Mutations at the interface of a nanobody and a bacterial carrier domain

The target is a carrier domain-containing protein from bacteria of the candidate phyla, and its sequence here may represent a single domain. The site is mostly helical, with hydrophobic side chains lying between two glutamates and loop residues alongside. All structures and outcomes are computed predictions; binding has not been measured.

Target sequence: MRRAAGTGPAFMTDRDALLEALRAIVARVAGPTRAPAGDMGAETPLTEGGWWLDSVELLEVIVACETEFGITFEPASDLVDDAFRTLGTLAAVIQTKNPELSRA

Starting nanobody: EVQLVESGGGLVQPGGSLRLSCAASGGTSGRSIMGWFRQAPGKEREFVAAILWKYQLTAYADSVKGRFTISADNSKNTAYLQMNSLKPEDTAVYYCAKYRNSRWADWGQGTLVTVSS

Predicted complex (target, then binder):
Amino acid sequence: MRRAAGTGPAFMTDRDALLEALRAIVARVAGPTRAPAGDMGAETPLTEGGWWLDSVELLEVIVACETEFGITFEPASDLVDDAFRTLGTLAAVIQTKNPELSRA
Amino acid sequence: EVQLVESGGGLVQPGGSLRLSCAASGGTSGRSIMGWFRQAPGKEREFVAAILWKYQLTAYADSVKGRFTISADNSKNTAYLQMNSLKPEDTAVYYCAKYRNSRWADWGQGTLVTVSS
């Protein structure tokens, strides 16, 4: 078991790996013509101003996250507020649901 | 094999209401996304509404927001489309479908809704 403290510039954080996996999911759902050019970060919106996902595509992202990361959302706590505003807010929810994603 | 069967269509006057049902005979997983589409004569099939079964999260086409409501009843493996304030332009065959593999599939046979005086 690896103790990942998330320190030092030579190591990627487990959050960075999660953000990359989330980007791949979102890019697959959005399709090749809508992926934001070059700039992909935690604050990129999933909808207007960023990935431009529509409401059905957001539902698909939810299903893909459950499948990919082996999690189950709790609607009352996980799917409220702006949980799906950006890649970063989504990553934070996923990390709370599957702590193993912080131990690569 | 999943089979979807629509029902509840009929003739209704403008301003009236109908509730459509989409029964899933093979069961539904909690991760199912189910949707309603419609096709008017001479037009392409268009999206109406969708629901992520597990969380009852919904999506709607702009043309039906505020008038139509999609819902699901897990105990009956059935999704519903409540259509209020119907207009003649809502006249169409309504189909339900299941979203899987990034595409809509398992289409039902359709139920006709006619909105006319």

Numbering runs sequentially along each chain and follows no antibody scheme. Initially, the binder's CDR1 and CDR2 cover the target's Leu59, Ile62 and Val63, CDR2 also engages Glu66, and CDR3 hydrogen-bonds to Glu60. Every mutation is in the binder, and each design is built on and compared with the best design so far.

Design 1. Arg31Ser, Ile33Val and Leu52Ser together give far poorer predicted binding. The original residues pack against the target's Leu59, Ile62 and Val63, and the variant has no reliable placement. All three replacements are smaller, which may leave this hydrophobic patch poorly covered.

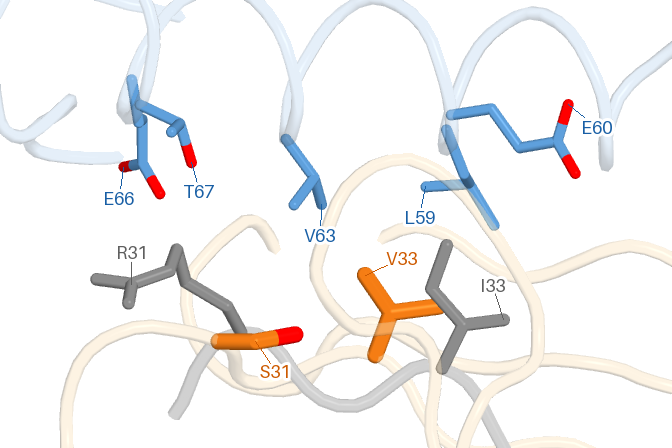
Ile33Val and Arg31Ser near the target's Leu59 and Val63, with old side chains gray, new ones orange and target residues blue. Dashes in these pictures mark polar contacts in a single prediction; the discussion ignores those that don't recur across predictions.

Design 2. The Arg31Asn, Ile33Tyr, Leu52Val variant is predicted to bind much worse, and its position is uncertain. Tyrosine may crowd the target's Leu59, while valine may fall short of the Ile62 and Val63 that leucine reaches.

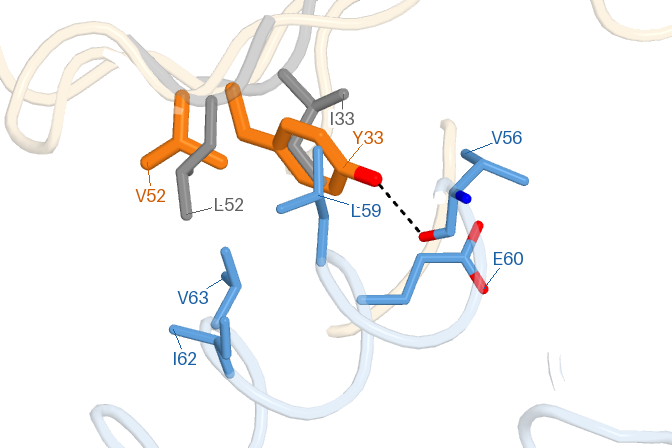
Ile33Tyr and Leu52Val beside the target's Leu59, Ile62 and Val63.

Design 3. Arg31Leu, Tyr55Phe and Tyr99His sharply reduce predicted engagement, leaving no dependable model of the complex. The binder's Tyr55 hydrogen-bonds to the target's Glu66 and Phe73 backbone, and its Tyr99 to Glu60. Removing both hydroxyls may leave those groups without partners.

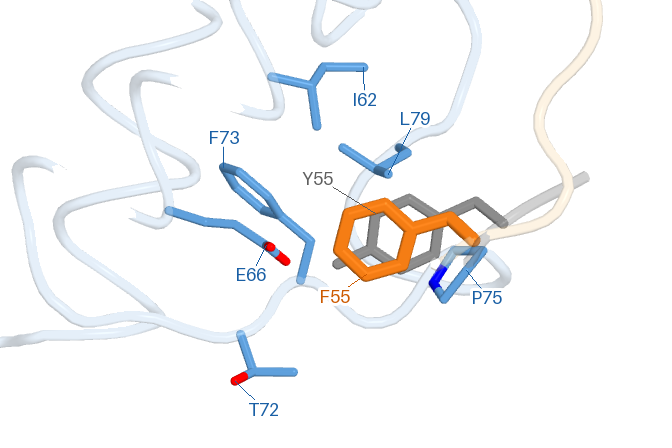
Tyr55Phe among the target's Glu66, Phe73, Pro75 and Leu79.

Design 4. With Arg31Ser, Ile33Pro and Leu52Met, the modelled association deteriorates greatly, and no clear arrangement emerges. Methionine stays hydrophobic, but proline lacks a backbone NH and could distort the segment that meets the target's Leu59.

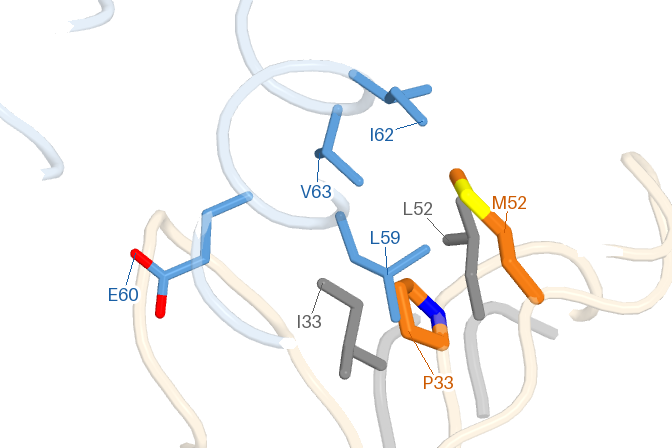
Leu52Met and Ile33Pro facing the target's Leu59, Ile62 and Val63.

Design 5. Ile33Phe, Leu52Trp, Tyr99Lys and Trp104Tyr confer greatly diminished predicted binding. The new contacts cannot be established. Lysine could in principle pair with the target's Glu60, but two aromatic rings may not fit where aliphatic side chains cover Leu59.

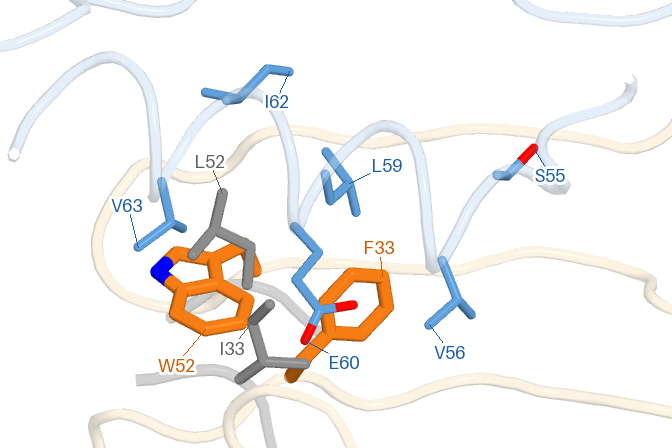
Leu52Trp and Ile33Phe around the target's Leu59 and Val63.

Design 6. The predicted outcome for Thr28Ile, Arg31Asn and Tyr99Met is a gain, and this becomes the best design so far. The binder's Asn31 retains packing on the target's Val63. Met99 packs on Glu60 without the tyrosine's hydrogen bond, and position 28 makes no consistent contact before or after. These contacts do not explain the improvement.

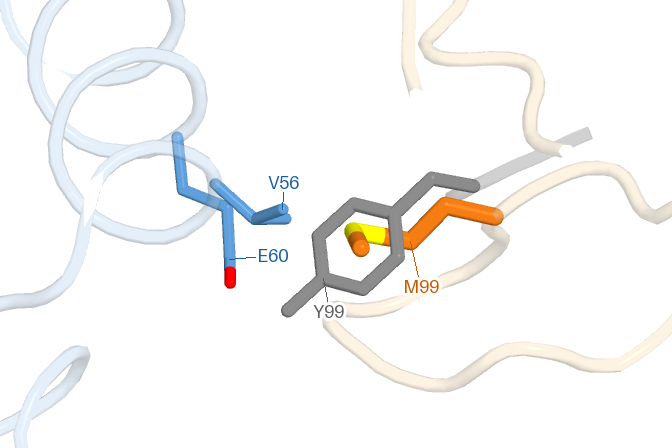
Tyr99Met next to the target's Val56 and Glu60.

Design 7. Ile33Thr, Leu52Ile and Lys54Asp lead to far poorer predicted binding, without a settled placement. The binder's Lys54 forms a salt bridge with the target's Glu66, which aspartate would be expected to repel. Threonine also offers less hydrophobic surface to Leu59.

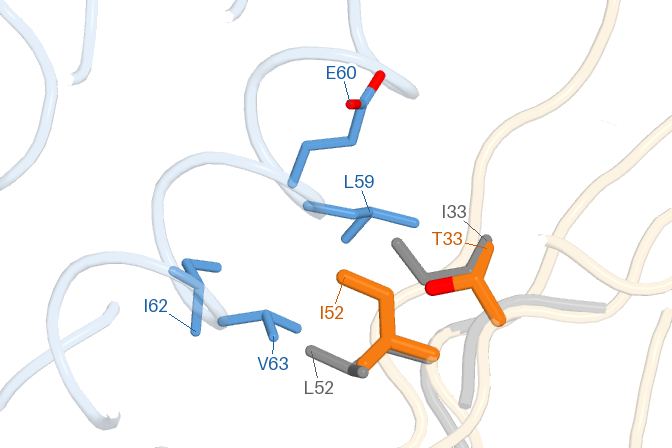
Leu52Ile and Ile33Thr, overlaid on the earlier design's pose, near the target's Leu59 and Ile62.

Design 8. The Asn31Leu, Tyr55Phe, Ala59Val variant is expected to bind much worse and cannot be placed reliably. Phenylalanine lacks the hydroxyl available to the target's Glu66, and valine may be too bulky where alanine meets the target's Ser55 and Val56.

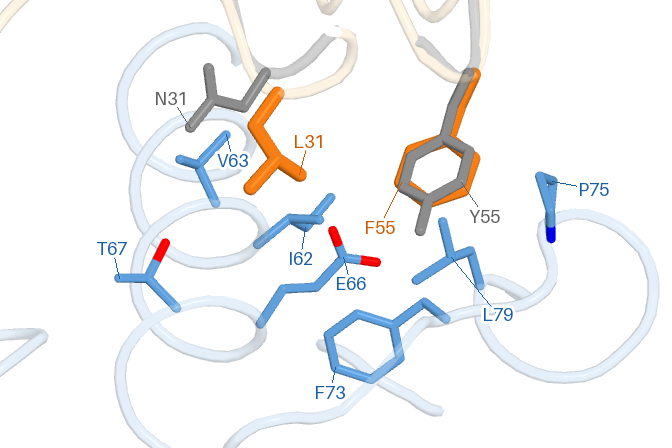
Tyr55Phe and Asn31Leu with the target's Val63, Glu66 and Phe73.

Design 9. Tyr55Ser, Leu57Arg and Ser102Tyr strongly reduce predicted engagement, and the geometry is unresolved. Serine gives up the ring that rests on the target's Phe73 and Pro75, while arginine brings charge near Leu59, Ile62 and Leu79. The binder's Ser102, which hydrogen-bonds to the target's Glu60, is also replaced.

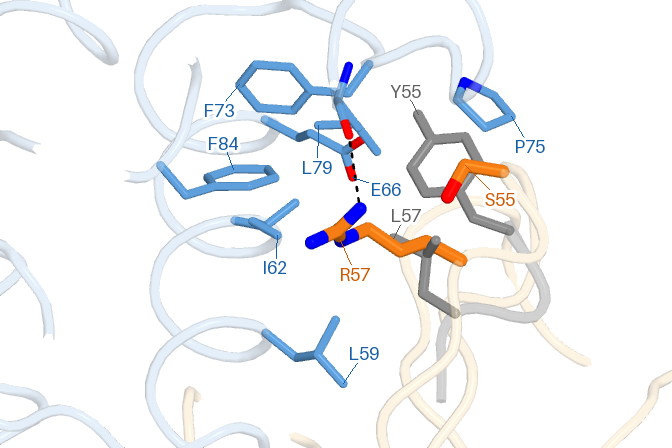
Tyr55Ser and Leu57Arg near the target's Ile62, Pro75 and Leu79.

Design 10. With Ile33Arg, Tyr55Phe, Leu57Trp and Ala59Leu, the modelled association weakens severely, with no credible arrangement. Three side chains grow around the target's Val56 and Leu59, one of them gaining a charge, so crowding is a plausible cause.

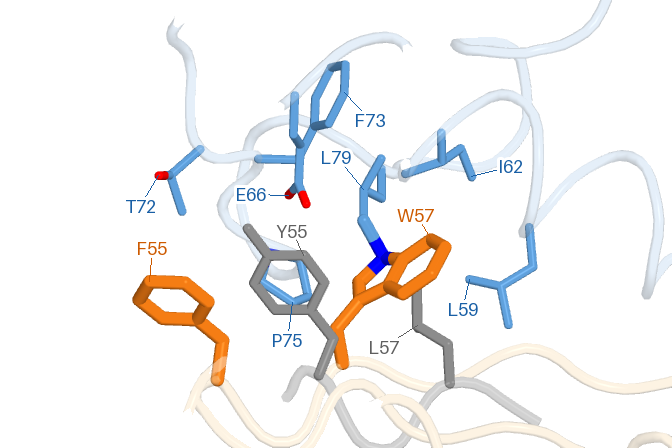
Tyr55Phe and Leu57Trp beside the target's Leu59, Phe73 and Leu79.

Design 11. Ile51Leu, Lys54Arg and Tyr55Arg confer diminished predicted binding. The binder's position 51 still only grazes the target's Leu59. Arg54 makes no lasting contact, and Arg55 takes over the salt bridge to the target's Glu66. The tyrosine's contacts with the target's Phe73 and Pro75 disappear, as does the packing of the binder's Leu52 on Ile62. Keeping a charge pair apparently does not offset these losses.

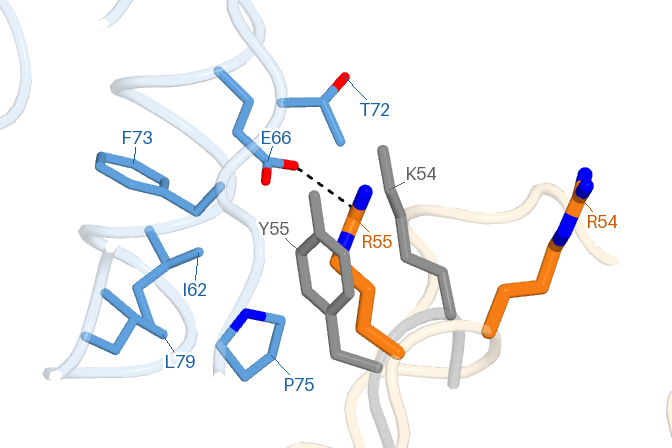
Tyr55Arg and Lys54Arg by the target's Glu66, Phe73 and Pro75.

Design 12. For Asn31Ser, Leu52Ser, Leu57Val and Ser102Tyr, the predicted outcome is a large loss. No placement is trustworthy. Shortening both leucines probably uncovers the target's Leu59 and Ile62, and the tyrosine's own effect cannot be separated from this.

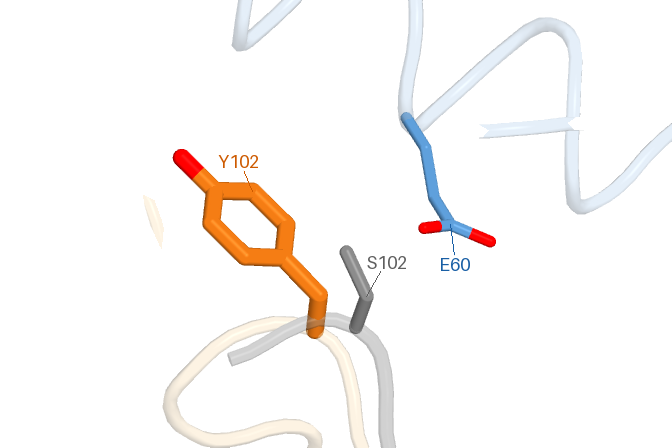
Ser102Tyr, overlaid on the earlier design's pose, near the target's Glu60.

Design 13. Leu52Asp, Leu57Met, Met99Ile and Trp104Phe yield far poorer predicted binding and an uncertain complex. Aspartate is the likeliest liability, since it puts a negative charge where leucine covers the hydrophobic patch of an already acidic helix.

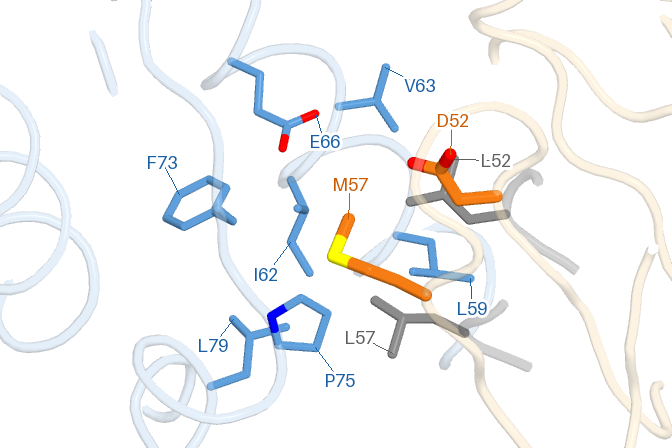
Leu57Met and Leu52Asp facing the target's Leu59, Ile62 and Val63.

Design 14. The Asn31Trp, Leu52Tyr, Lys54Asn, Tyr55Val variant is predicted to bind much worse, with no definite position. It removes both the charge and the hydroxyl that engage the target's Glu66, and adds large rings that may crowd Val63.

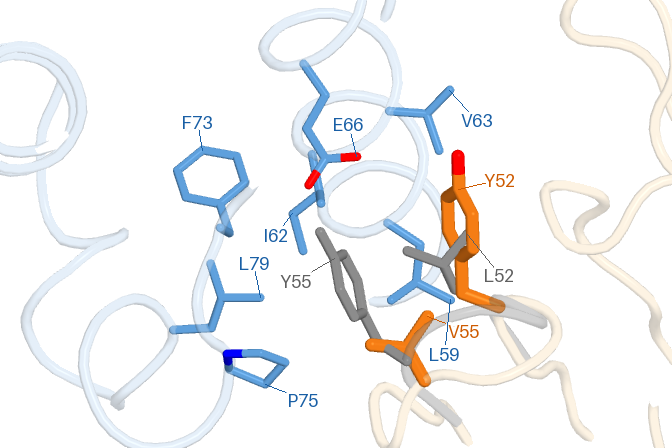
Leu52Tyr and Tyr55Val, overlaid on the earlier design's pose, near the target's Val63 and Glu66.

Design 15. Ser29Thr, Gly30Ser, Trp53Leu and Met99Arg improve predicted engagement, and all four are carried forward. Where methionine only packs on the target's Glu60, arginine forms a salt bridge with it and lies against Val56. The binder's Trp104 also packs on Val56, although its Ala59 loses that contact and its Tyr55 stops packing on the target's Phe73. The salt bridge is a plausible source of the gain, but the other mutations, which make no persistent contact, could influence loop shape.

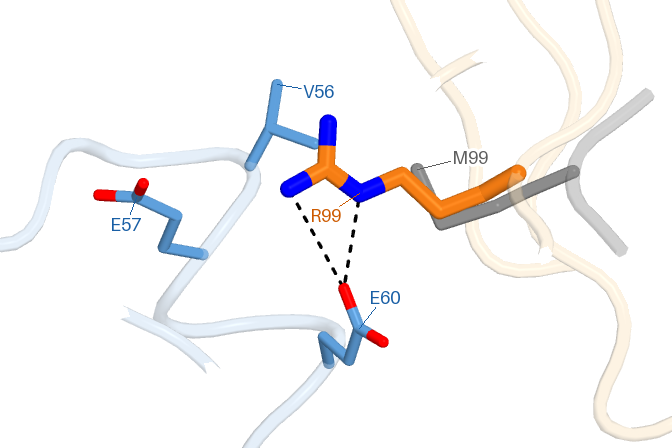
Met99Arg with the target's Val56, Glu57 and Glu60.

Design 16. With Asn31Tyr, Tyr55Leu and Ser102Tyr, the modelled association improves, giving a new best design so far. The binder's Tyr31 extends from the target's Val63 to Glu66 and Thr67, and hydrogen-bonds to Glu66. Tyr102 trades the serine's hydrogen bonds to Glu60 for packing on the target's Arg28, Val29 and Glu60, with a hydrogen bond to Arg28. The binder's Leu55 makes only slight contact and loses the tyrosine's hydrogen bonds, while its Leu57 gains packing on the target's Pro75. Tyr55 is therefore dispensable here, perhaps because Tyr31 now serves Glu66. Ser102Tyr also appears in designs 9 and 12, so it does not ensure a gain.

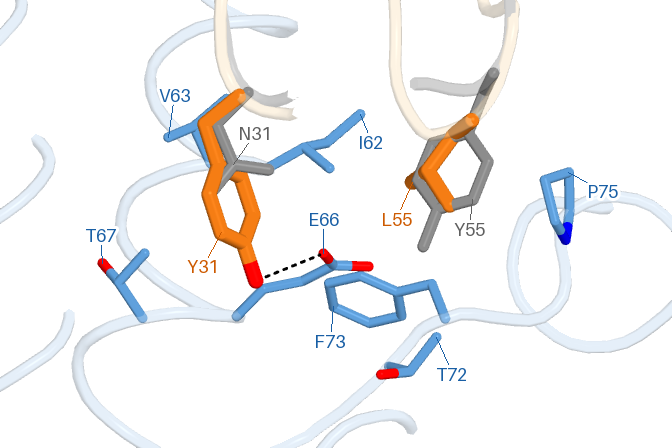
Tyr55Leu and Asn31Tyr around the target's Val63, Glu66 and Thr67.

Design 17. Lys54Ala, Arg99Trp and Tyr102Phe confer greatly diminished predicted binding, and the binder has no assured placement. They remove the groups that form salt bridges to the target's Glu66 and Glu60 and a hydrogen bond to Arg28. Hydrophobic surface alone seems a poor substitute.

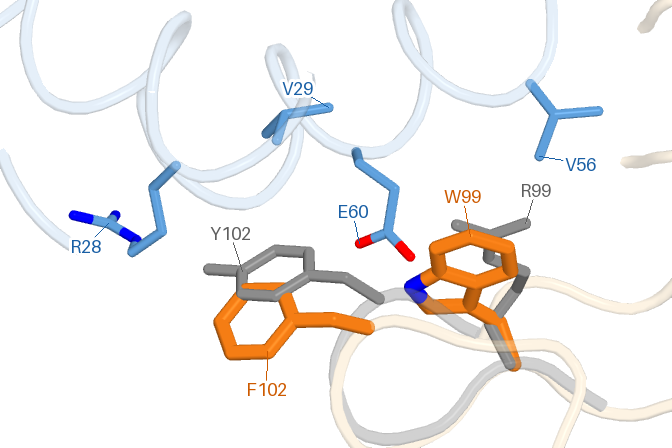
Tyr102Phe and Arg99Trp, overlaid on the earlier design's pose, near the target's Arg28 and Glu60.

Design 18. The predicted outcome for Leu52Ile, Lys54Ser and Tyr102Gln is a large loss. Isoleucine keeps the leucine's contacts, and the binder's Ala59 gains packing on the target's Leu59. However, both Ser54 and Tyr31 of the binder lose hold of the target's Glu66, and Gln102 contacts Glu60 without reaching Arg28 or Val29. The loss probably arises at these edges of the site.

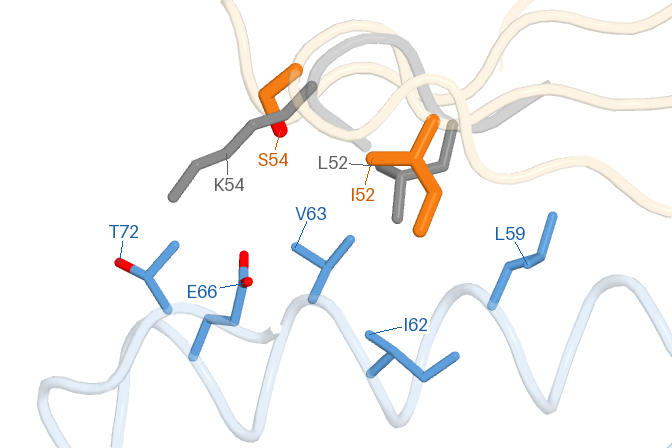
Leu52Ile and Lys54Ser beside the target's Ile62, Val63 and Glu66.

Design 16 is the best overall. It combines the mutations of designs 6, 15 and 16, has a confidently modelled interface, and is predicted to bind far better than the starting nanobody.

Final sequence: EVQLVESGGGLVQPGGSLRLSCAASGGITSYSIMGWFRQAPGKEREFVAAILLKLQLTAYADSVKGRFTISADNSKNTAYLQMNSLKPEDTAVYYCAKRRNYRWADWGQGTLVTVSS

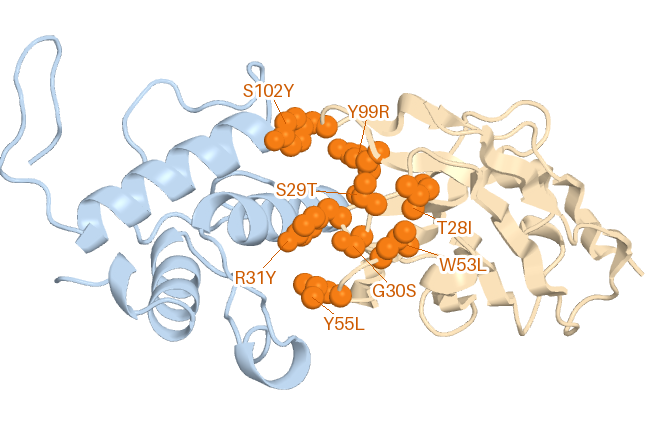
The final complex, with the target pale blue, the binder pale orange and side chains that differ from the start as orange spheres.

The predictions favor a hydrophobic center flanked by charged and polar contacts. The binder's Ile33, Leu52 and Leu57 supply medium-sized aliphatic side chains for the target's Leu59, Ile62 and Val63, with Leu57 extending to Pro75 and Leu79. Its Phe47 and Trp104 cover the target's Val56, and its small Ala59 meets the target's Ser55. At the flanks, the binder's Lys54 and Arg99 pair with the target's Glu66 and Glu60, while tyrosines at 31 and 102 combine packing with hydrogen bonds to Glu66 and Arg28.

The predictions argue against putting charged, much smaller or much bulkier residues over the center, and against leaving Glu66 without a partner. Every design that alters the binder's Ile33, Leu52 or Lys54 fares worse, although no mutation is tested alone, so these preferences remain inferences from combinations.